Side-chain replacements in a minibinder against an N6-adenine methyltransferase

The target is an N6-adenine methyltransferase from the Cyanobacteriota/Melainabacteria group.

Target sequence: MQELHENEQYFFSEHTLKQFFELLEPFLNPCILCAPTLAQTLQRSAGSQRAIRALDIDTRFEHSLPGFRLWNLYKPTRIDEQFDVIFCDPPFFNCSLSQLFSAIRLLSNFDYAQPIMICYLRRREQALLGTFAKFHLQPTGIFASYKTVQNSERNEIQLYSNLNSKQADSNNC

Starting binder: SRAQDRVRAEFLREVLRSPRWRRRFERRAREDGLDAESLSDSEAYRILIAILFGSPRGLRLFRRLMRRVRQ

The predicted pose of the binder on its target:
């Protein structure tokens, strides 16, 4: 499958796919936004037991994903479903943080306790955390790599989530 | 779906059989201002996931147990 760089589409490396698969595979009803190869990986493991919700504008993935829905991040629409987690690997340069927040808020049905995971530029971490303050995102220490993008300290991509609250359980490991 | 709701309910029952995890769940519910005895399965599931993601042991339990209960 060829990457559509004009849409800021870059596929995860095999290492990152395995890492995110292990993280997401236990969830029953994940929503995979802008990460169709991860959705495919999850769907192969799920088989016919459940349909993985995949949201993307790239309809080339529709035939391999029973839960695919054509969904435009720039013109988001409400989905009448509850998701156990929303995972997003968004465009960083074509989509503003305020647009991304509006899209994620709508997918969450304005429930700021909704579990979310967002890949984002580490160098813009403070802007991300500020924009998503209501969700209480924190850095996870997990970094993504992509097939055709060389890693650099300036362009490190970190996973952010409201699930890994360190202070909640520091005393009872 | 109803099938997924049954799996979430089974997952909840299995984790909360452990006195250790049950005490952490009840503590977290109280910290959030909630009554653990009155929570829906959906509310309890979200609290439990947050606790499990807070530690490597919890993450291993989440992965292993969920694989088992959903067959």

All structures and binding outcomes described here are computer predictions, not measurements.

1. The first mutant of the starting binder is I51->H + M66->W. Binder I51, on helix 3, grazes target D169, while M66, on helix 4, rests against target P26 and L28. The modelled interface deteriorates sharply, and no reliable pose emerges. Tryptophan may be too bulky for this stretch of target loop, although its effect cannot be separated from that of the histidine.

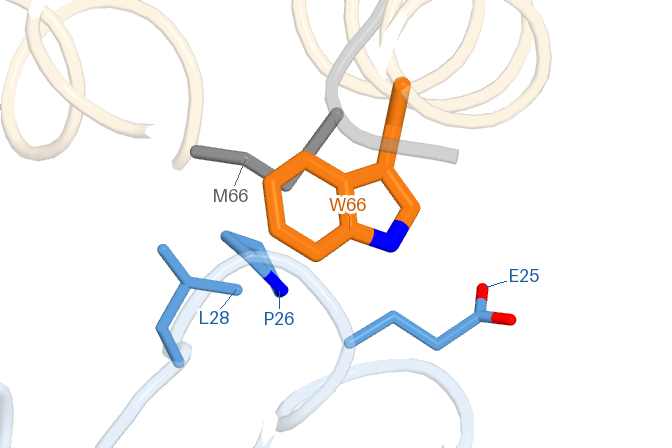
M66->W beside target E25, P26 and L28, with the old side chain in gray, the new one in orange and target residues in blue. Dashes in these pictures mark polar contacts in a single prediction; the text counts only contacts that most of the models share.

2. Y45->R + I51->V + M66->S alters two light contacts, with target D84 and D169 respectively, and the methionine lying on target P26 and L28. This mutant ranks far lower than the starting design, which remains the current lead. It cannot be placed with confidence, so contacts do not identify the costly replacement.

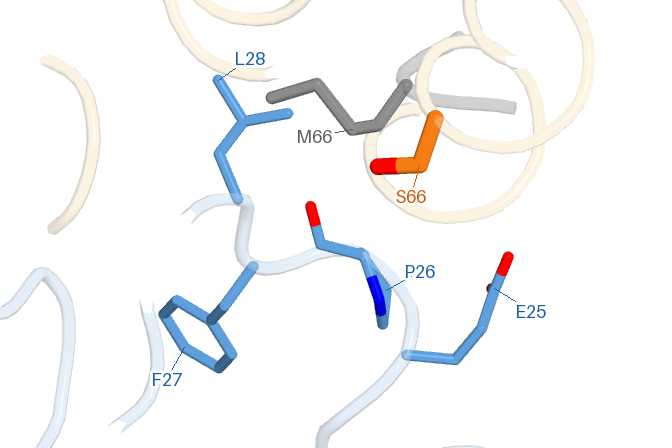
M66->S, overlaid on the earlier pose, near target E25, P26, F27 and L28.

3. In F53->L + F62->Y + R63->H, the original F53 fills a hydrophobic patch of target L23, F27, M117 and L163, F62 covers target P26 and F27, and R63 meets target P26. The mutant ranks lower. The binder shifts, L53 touches target F27, P115 and L163, and H63 touches target P26 and F27. Y62 hydrogen-bonds to target D84 and the L28 backbone, but binder Q4 and R8 leave L28, a loss that may outweigh the new bonds.

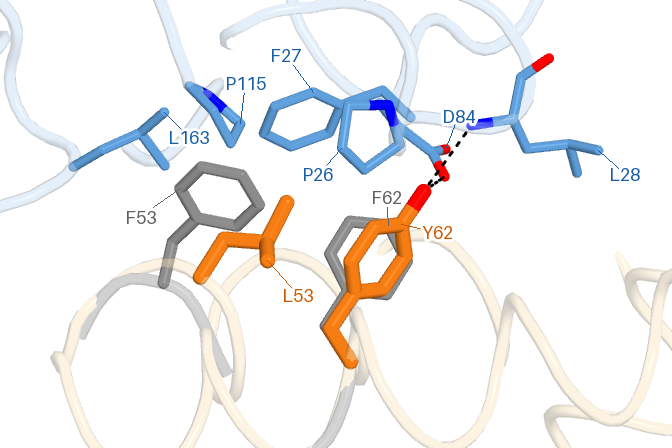
F53->L + F62->Y near target P26, F27, L28, D84 and L163, with the old binder overlaid on the new pose.

4. R20->K + Y45->F + R63->I changes residues that brush target C173, brush target D84 and lie against target P26, respectively. A large deterioration follows, leaving no dependable pose. The first two replacements are conservative, yet loss of the tyrosine hydroxyl could matter, as could loss of the charge at binder position 63.

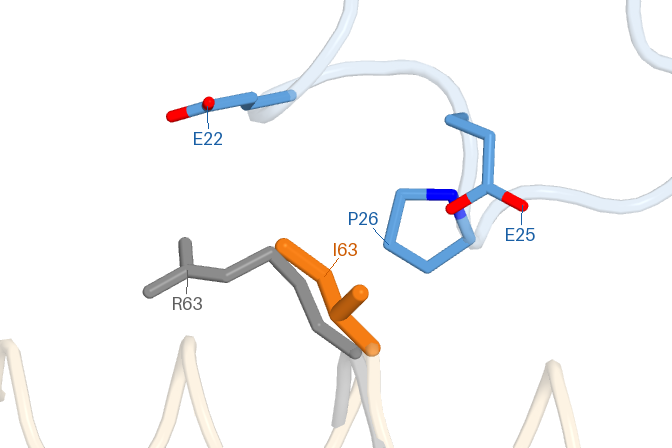
R63->I, overlaid on the earlier pose, near target E22, E25 and P26.

5. The next mutant is R24->H + G54->M + Q71->Y. Binder R24 contacts target D169, G54 skims target S165, and Q71 has no lasting partner. The result ranks lower than the current lead. H24 now meets target N172, M54 meets target N164 and S165, and Y71 reaches target Q49. These added contacts do not explain the decline.

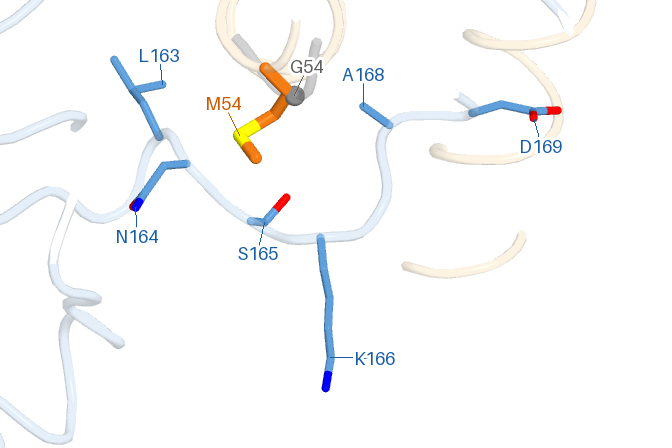
G54->M near target L163, N164, S165 and D169.

6. A50->R + I51->V + M66->Q replaces two residues in marginal contact with target L163 and D169, plus the methionine on target P26 and L28. The modelled interface deteriorates greatly. Binder R50 lies against target L163, V51 has no steady partner, and Q66 hydrogen-bonds to the target P26 backbone. Binder F53 loses target L23 and M117, and Q4 loses its bond to the target L28 backbone, but these changes do not establish the cause.

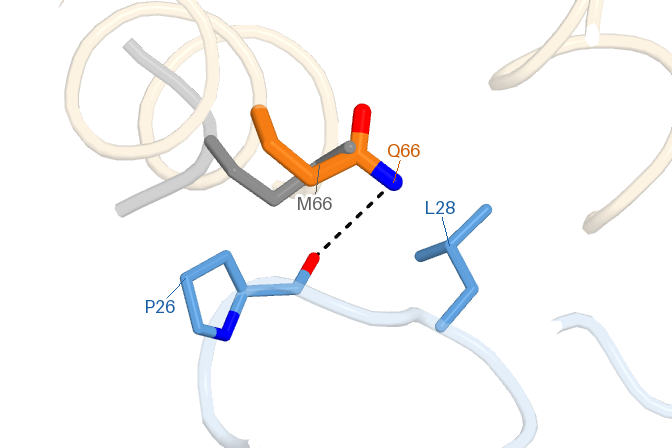
M66->Q beside target P26 and L28.

7. F53->H + M66->S puts smaller, polar side chains in place of the phenylalanine on target L23, F27, M117 and L163 and the methionine on target P26 and L28. The modelled interface improves, and this mutant becomes the current lead. H53 retains target F27 and L163, S66 hydrogen-bonds to the target P26 backbone, and binder R46 gains target P115. A small hydroxyl plausibly suits the exposed loop backbone, while histidine preserves a flat ring. Because serine also appears in mutant 2, its value seems to depend on the accompanying replacements.

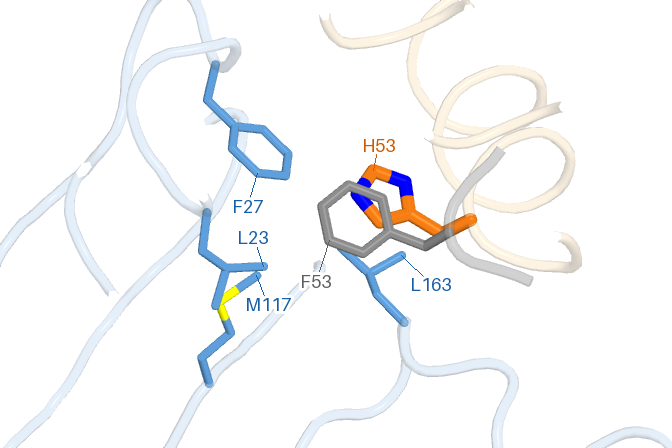
F53->H among target L23, F27, M117 and L163.

8. H53->F + R70->M reverts the histidine on target F27 and L163 and removes an arginine from helix 4. That arginine forms a salt bridge with target E25, bonds to the target E25 and P26 backbone and touches target L28, despite the like charge of target R50 nearby. The mutant ranks much lower. In a shifted pose, F53 regains target L23 and M117, while M70 merely rests on target P26 and L28. Loss of the arginine's polar network is a likely contributor.

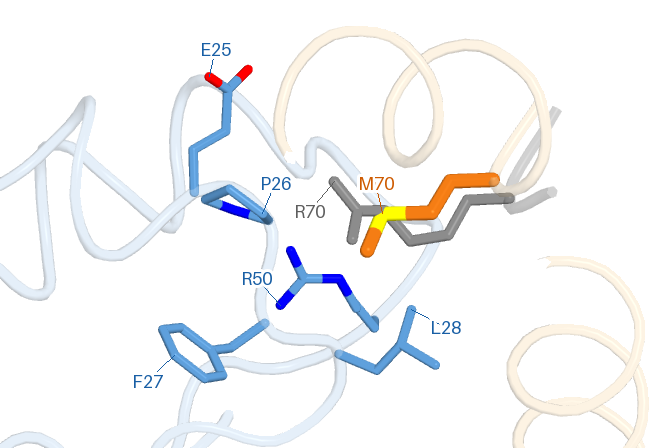
R70->M near target E25, P26, L28 and R50.

9. Y45->V + R46->S shortens two neighbours on helix 3. In the current lead, Y45 leans on target D84, and R46 pairs with target D111 and touches target P115. The ranking falls steeply, with no credible pose. Valine and serine probably cannot reach these partners, and serine has no charge to offer the aspartate.

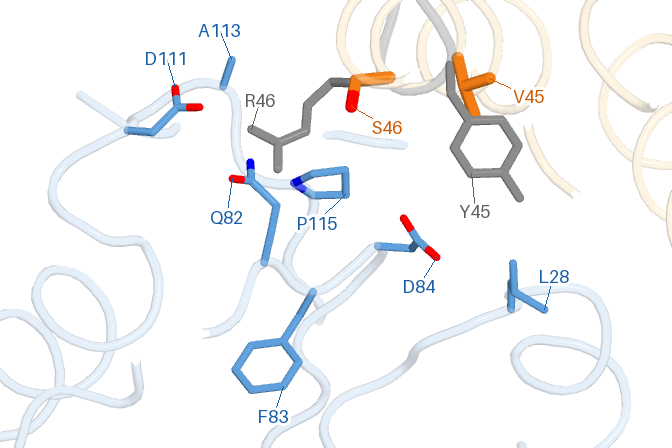
Y45->V + R46->S, overlaid on the earlier pose, near target D84, D111, A113 and P115.

10. F62->L + R67->Q acts on helix 4, where F62 covers target P26 and F27 and R67 forms a salt bridge with target E25. The modelled interface deteriorates severely. The pose is uncertain, but removing an aromatic face and a complementary charge together may loosen the hold on this target segment.

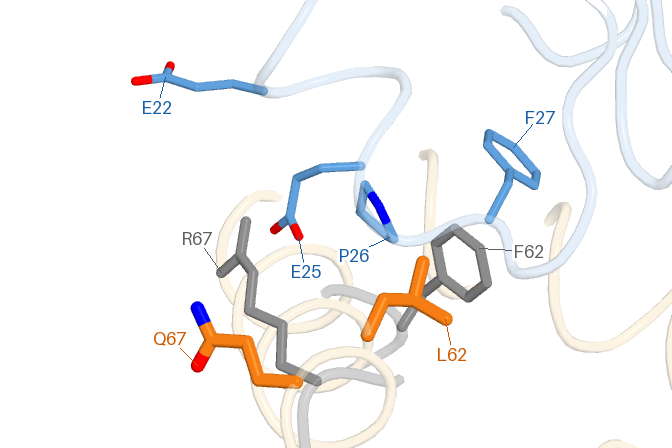
F62->L + R67->Q beside target E22, E25, P26 and F27.

11. Q4->W + H53->F changes the helix 1 glutamine on target L28 and the histidine on target F27 and L163. This pair ranks far below the current lead. The binder moves, with W4 contacting target L28 and R50, F53 contacting target L23, F27, M117 and L163, and R67 no longer lying against target E25. The larger rings may gain their contacts at the expense of the overall fit.

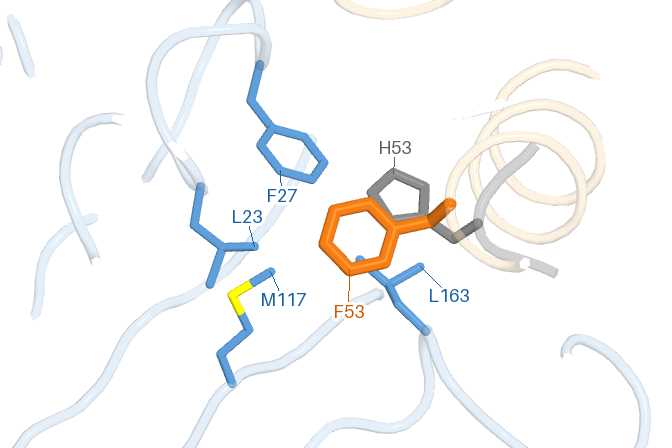
H53->F among target L23, F27, M117 and L163.

12. In V7->I + E31->A + A50->R, the original V7 touches target L28, E31 has no steady target contact, and A50 grazes target L163. The mutant ranks higher and is carried forward as the current lead. I7 stays on target L28, A31 remains unengaged, and binder R50 reaches target A113. Binder I49 gains target D84, while R46 loses target P115. Fuller packing may explain the gain, though the same arginine appears in mutant 6 and no single replacement can take the credit.

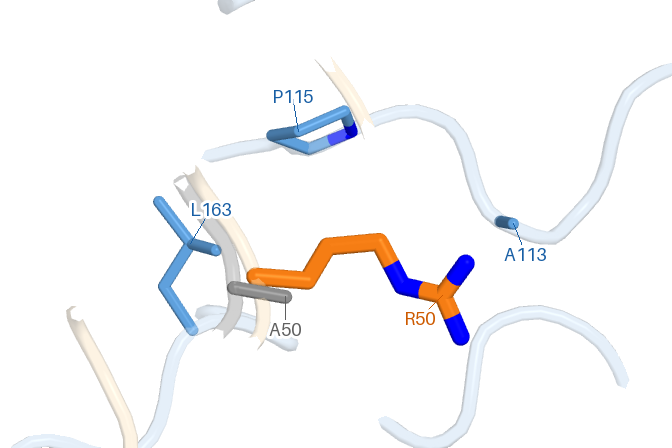
A50->R near target A113, P115 and L163.

13. I49->V + L59->M + F62->L involves I49 on target F27 and D84, L59 at the edge of target S165, and F62 on target P26 and F27. The modelled interface deteriorates markedly. As the pose shifts, V49 keeps only target F27, L62 keeps only target P26, and M59 skims target E22, L23 and P26. Binder S66 loses its hydrogen bond to the target backbone. Trimming two side chains around target F27 probably unsettles the fit.

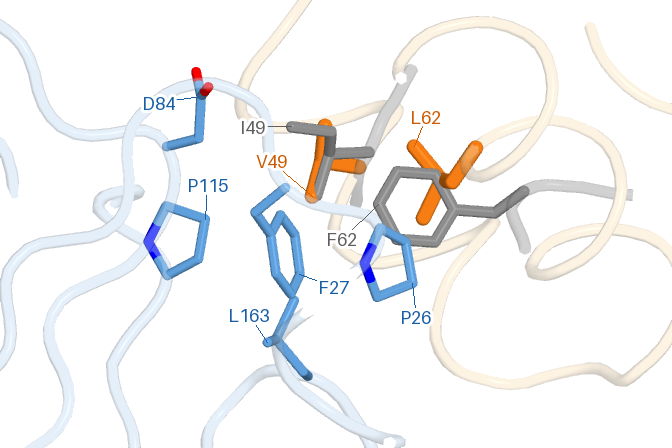
I49->V + F62->L near target P26, F27 and D84.

14. Y45->S + R63->K + S66->A replaces the ring on target D84, the arginine on target P26 and the hydroxyl bonded to that proline's backbone. The outcome is a much lower ranking, without a trustworthy pose. Alanine cannot make the serine's bond, and every Y45 replacement so far accompanies an uncertain pose, which suggests that the tyrosine matters too.

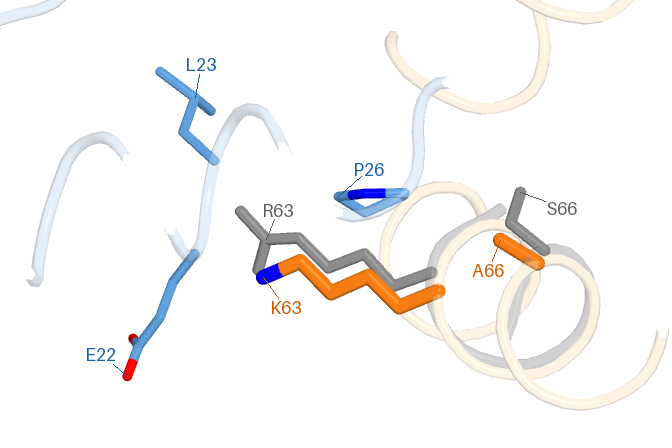
R63->K + S66->A beside target E22, L23 and P26.

15. Q4->M + R50->K + S66->R changes the binder residues contacting target L28, A113 and P26, respectively. The modelled interface deteriorates heavily, and no pose is well defined. Arginine may be too long for a site where serine sits close to the target backbone, but the other replacements could contribute.

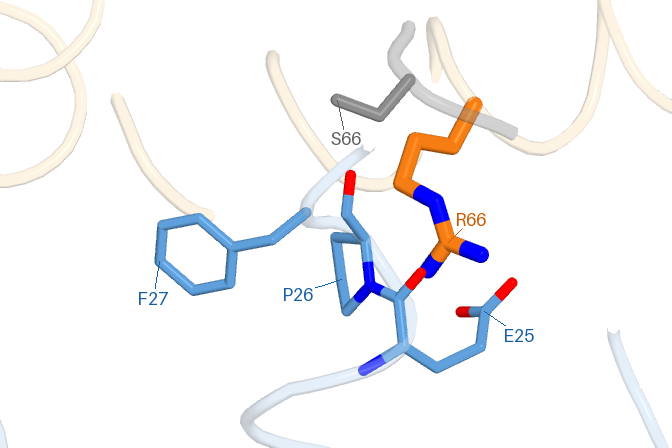
S66->R, overlaid on the earlier pose, near target E25, P26 and F27.

16. S55->N + L59->H + F62->L alters two residues that brush target S165, along with the ring on target P26 and F27. This mutant ranks far lower. In the displaced binder, N55 has no stable partner, H59 grazes target E22, L23 and P26, and L62 again misses target F27. All three mutants carrying L62 fare poorly, which points to a need for the ring, although none isolates it.

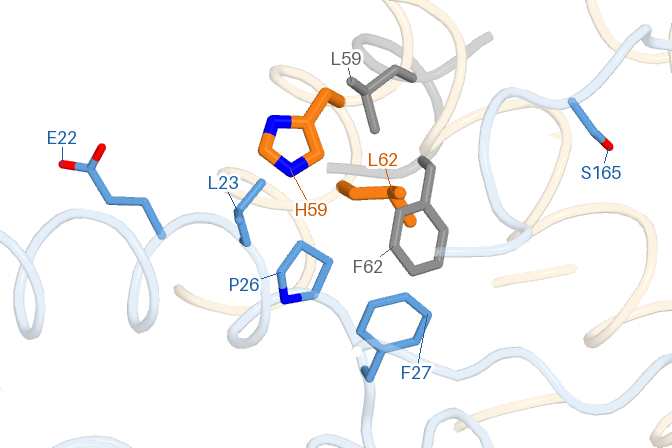
L59->H + F62->L near target E22, L23, P26, F27 and S165.

17. D32->H + E43->Q removes acidic side chains from helices 2 and 3, neither in steady contact with the target. The mutant ranks lower, and the current lead stands. Neither new residue engages the target, while binder R46 gains target Q114 and binder R50 bonds to the target A113 backbone. The contacts leave this decline unexplained.

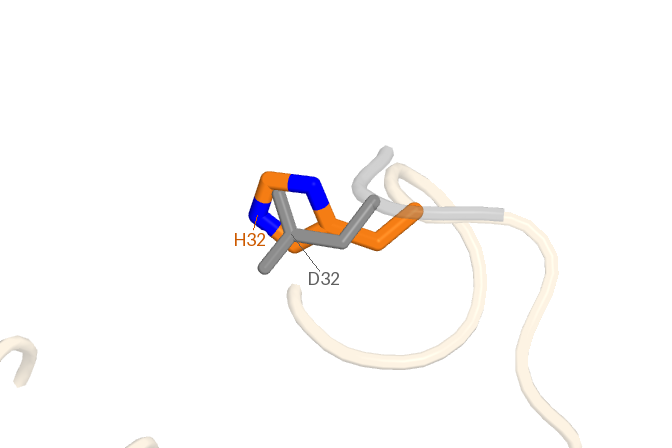
D32->H, with no target residue close enough to be drawn.

The best design overall is mutant 12, which carries V7->I + E31->A + A50->R + F53->H + M66->S. It ranks higher than the starting binder, and its interface is predicted with confidence.

Final binder: SRAQDRIRAEFLREVLRSPRWRRRFERRARADGLDAESLSDSEAYRILIRILHGSPRGLRLFRRLSRRVRQ

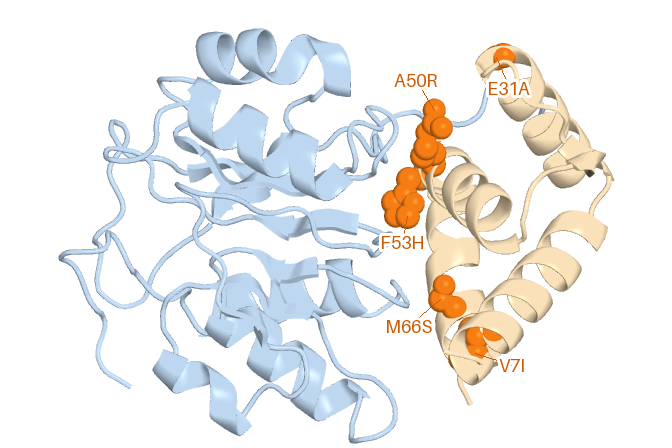
The final complex, with the target in pale blue, the binder in pale orange and side chains that differ from the start as orange spheres.

The predictions favor a binder that grips target E25 through L28 with both nonpolar and polar groups. On helix 4, this means phenylalanine at 62 over target P26 and F27, arginine at 63 against target P26, and a small hydrogen-bond donor at 66. Arginines at 67 and 70 pair with target E25, the latter also bonding to the target backbone. From helix 1, Q4, an aliphatic residue at 7 and R8 cover target L28.

On helix 3, the predictions favor tyrosine at 45 against target D84, arginine at 46 for target D111, and isoleucine at 49 against target F27 and D84. Arginine at 50 reaches target A113, and histidine at 53, alongside serine at 66, suits target F27 and L163.

Mutants rank lower when they shrink binder 45, 49 or 62, remove the charge at 46, 67 or 70, put tryptophan or arginine at 66, or restore phenylalanine at 53. Extra contacts alone do not ensure better predicted binding. Since every mutant combines replacements, each of these positional preferences remains an inference.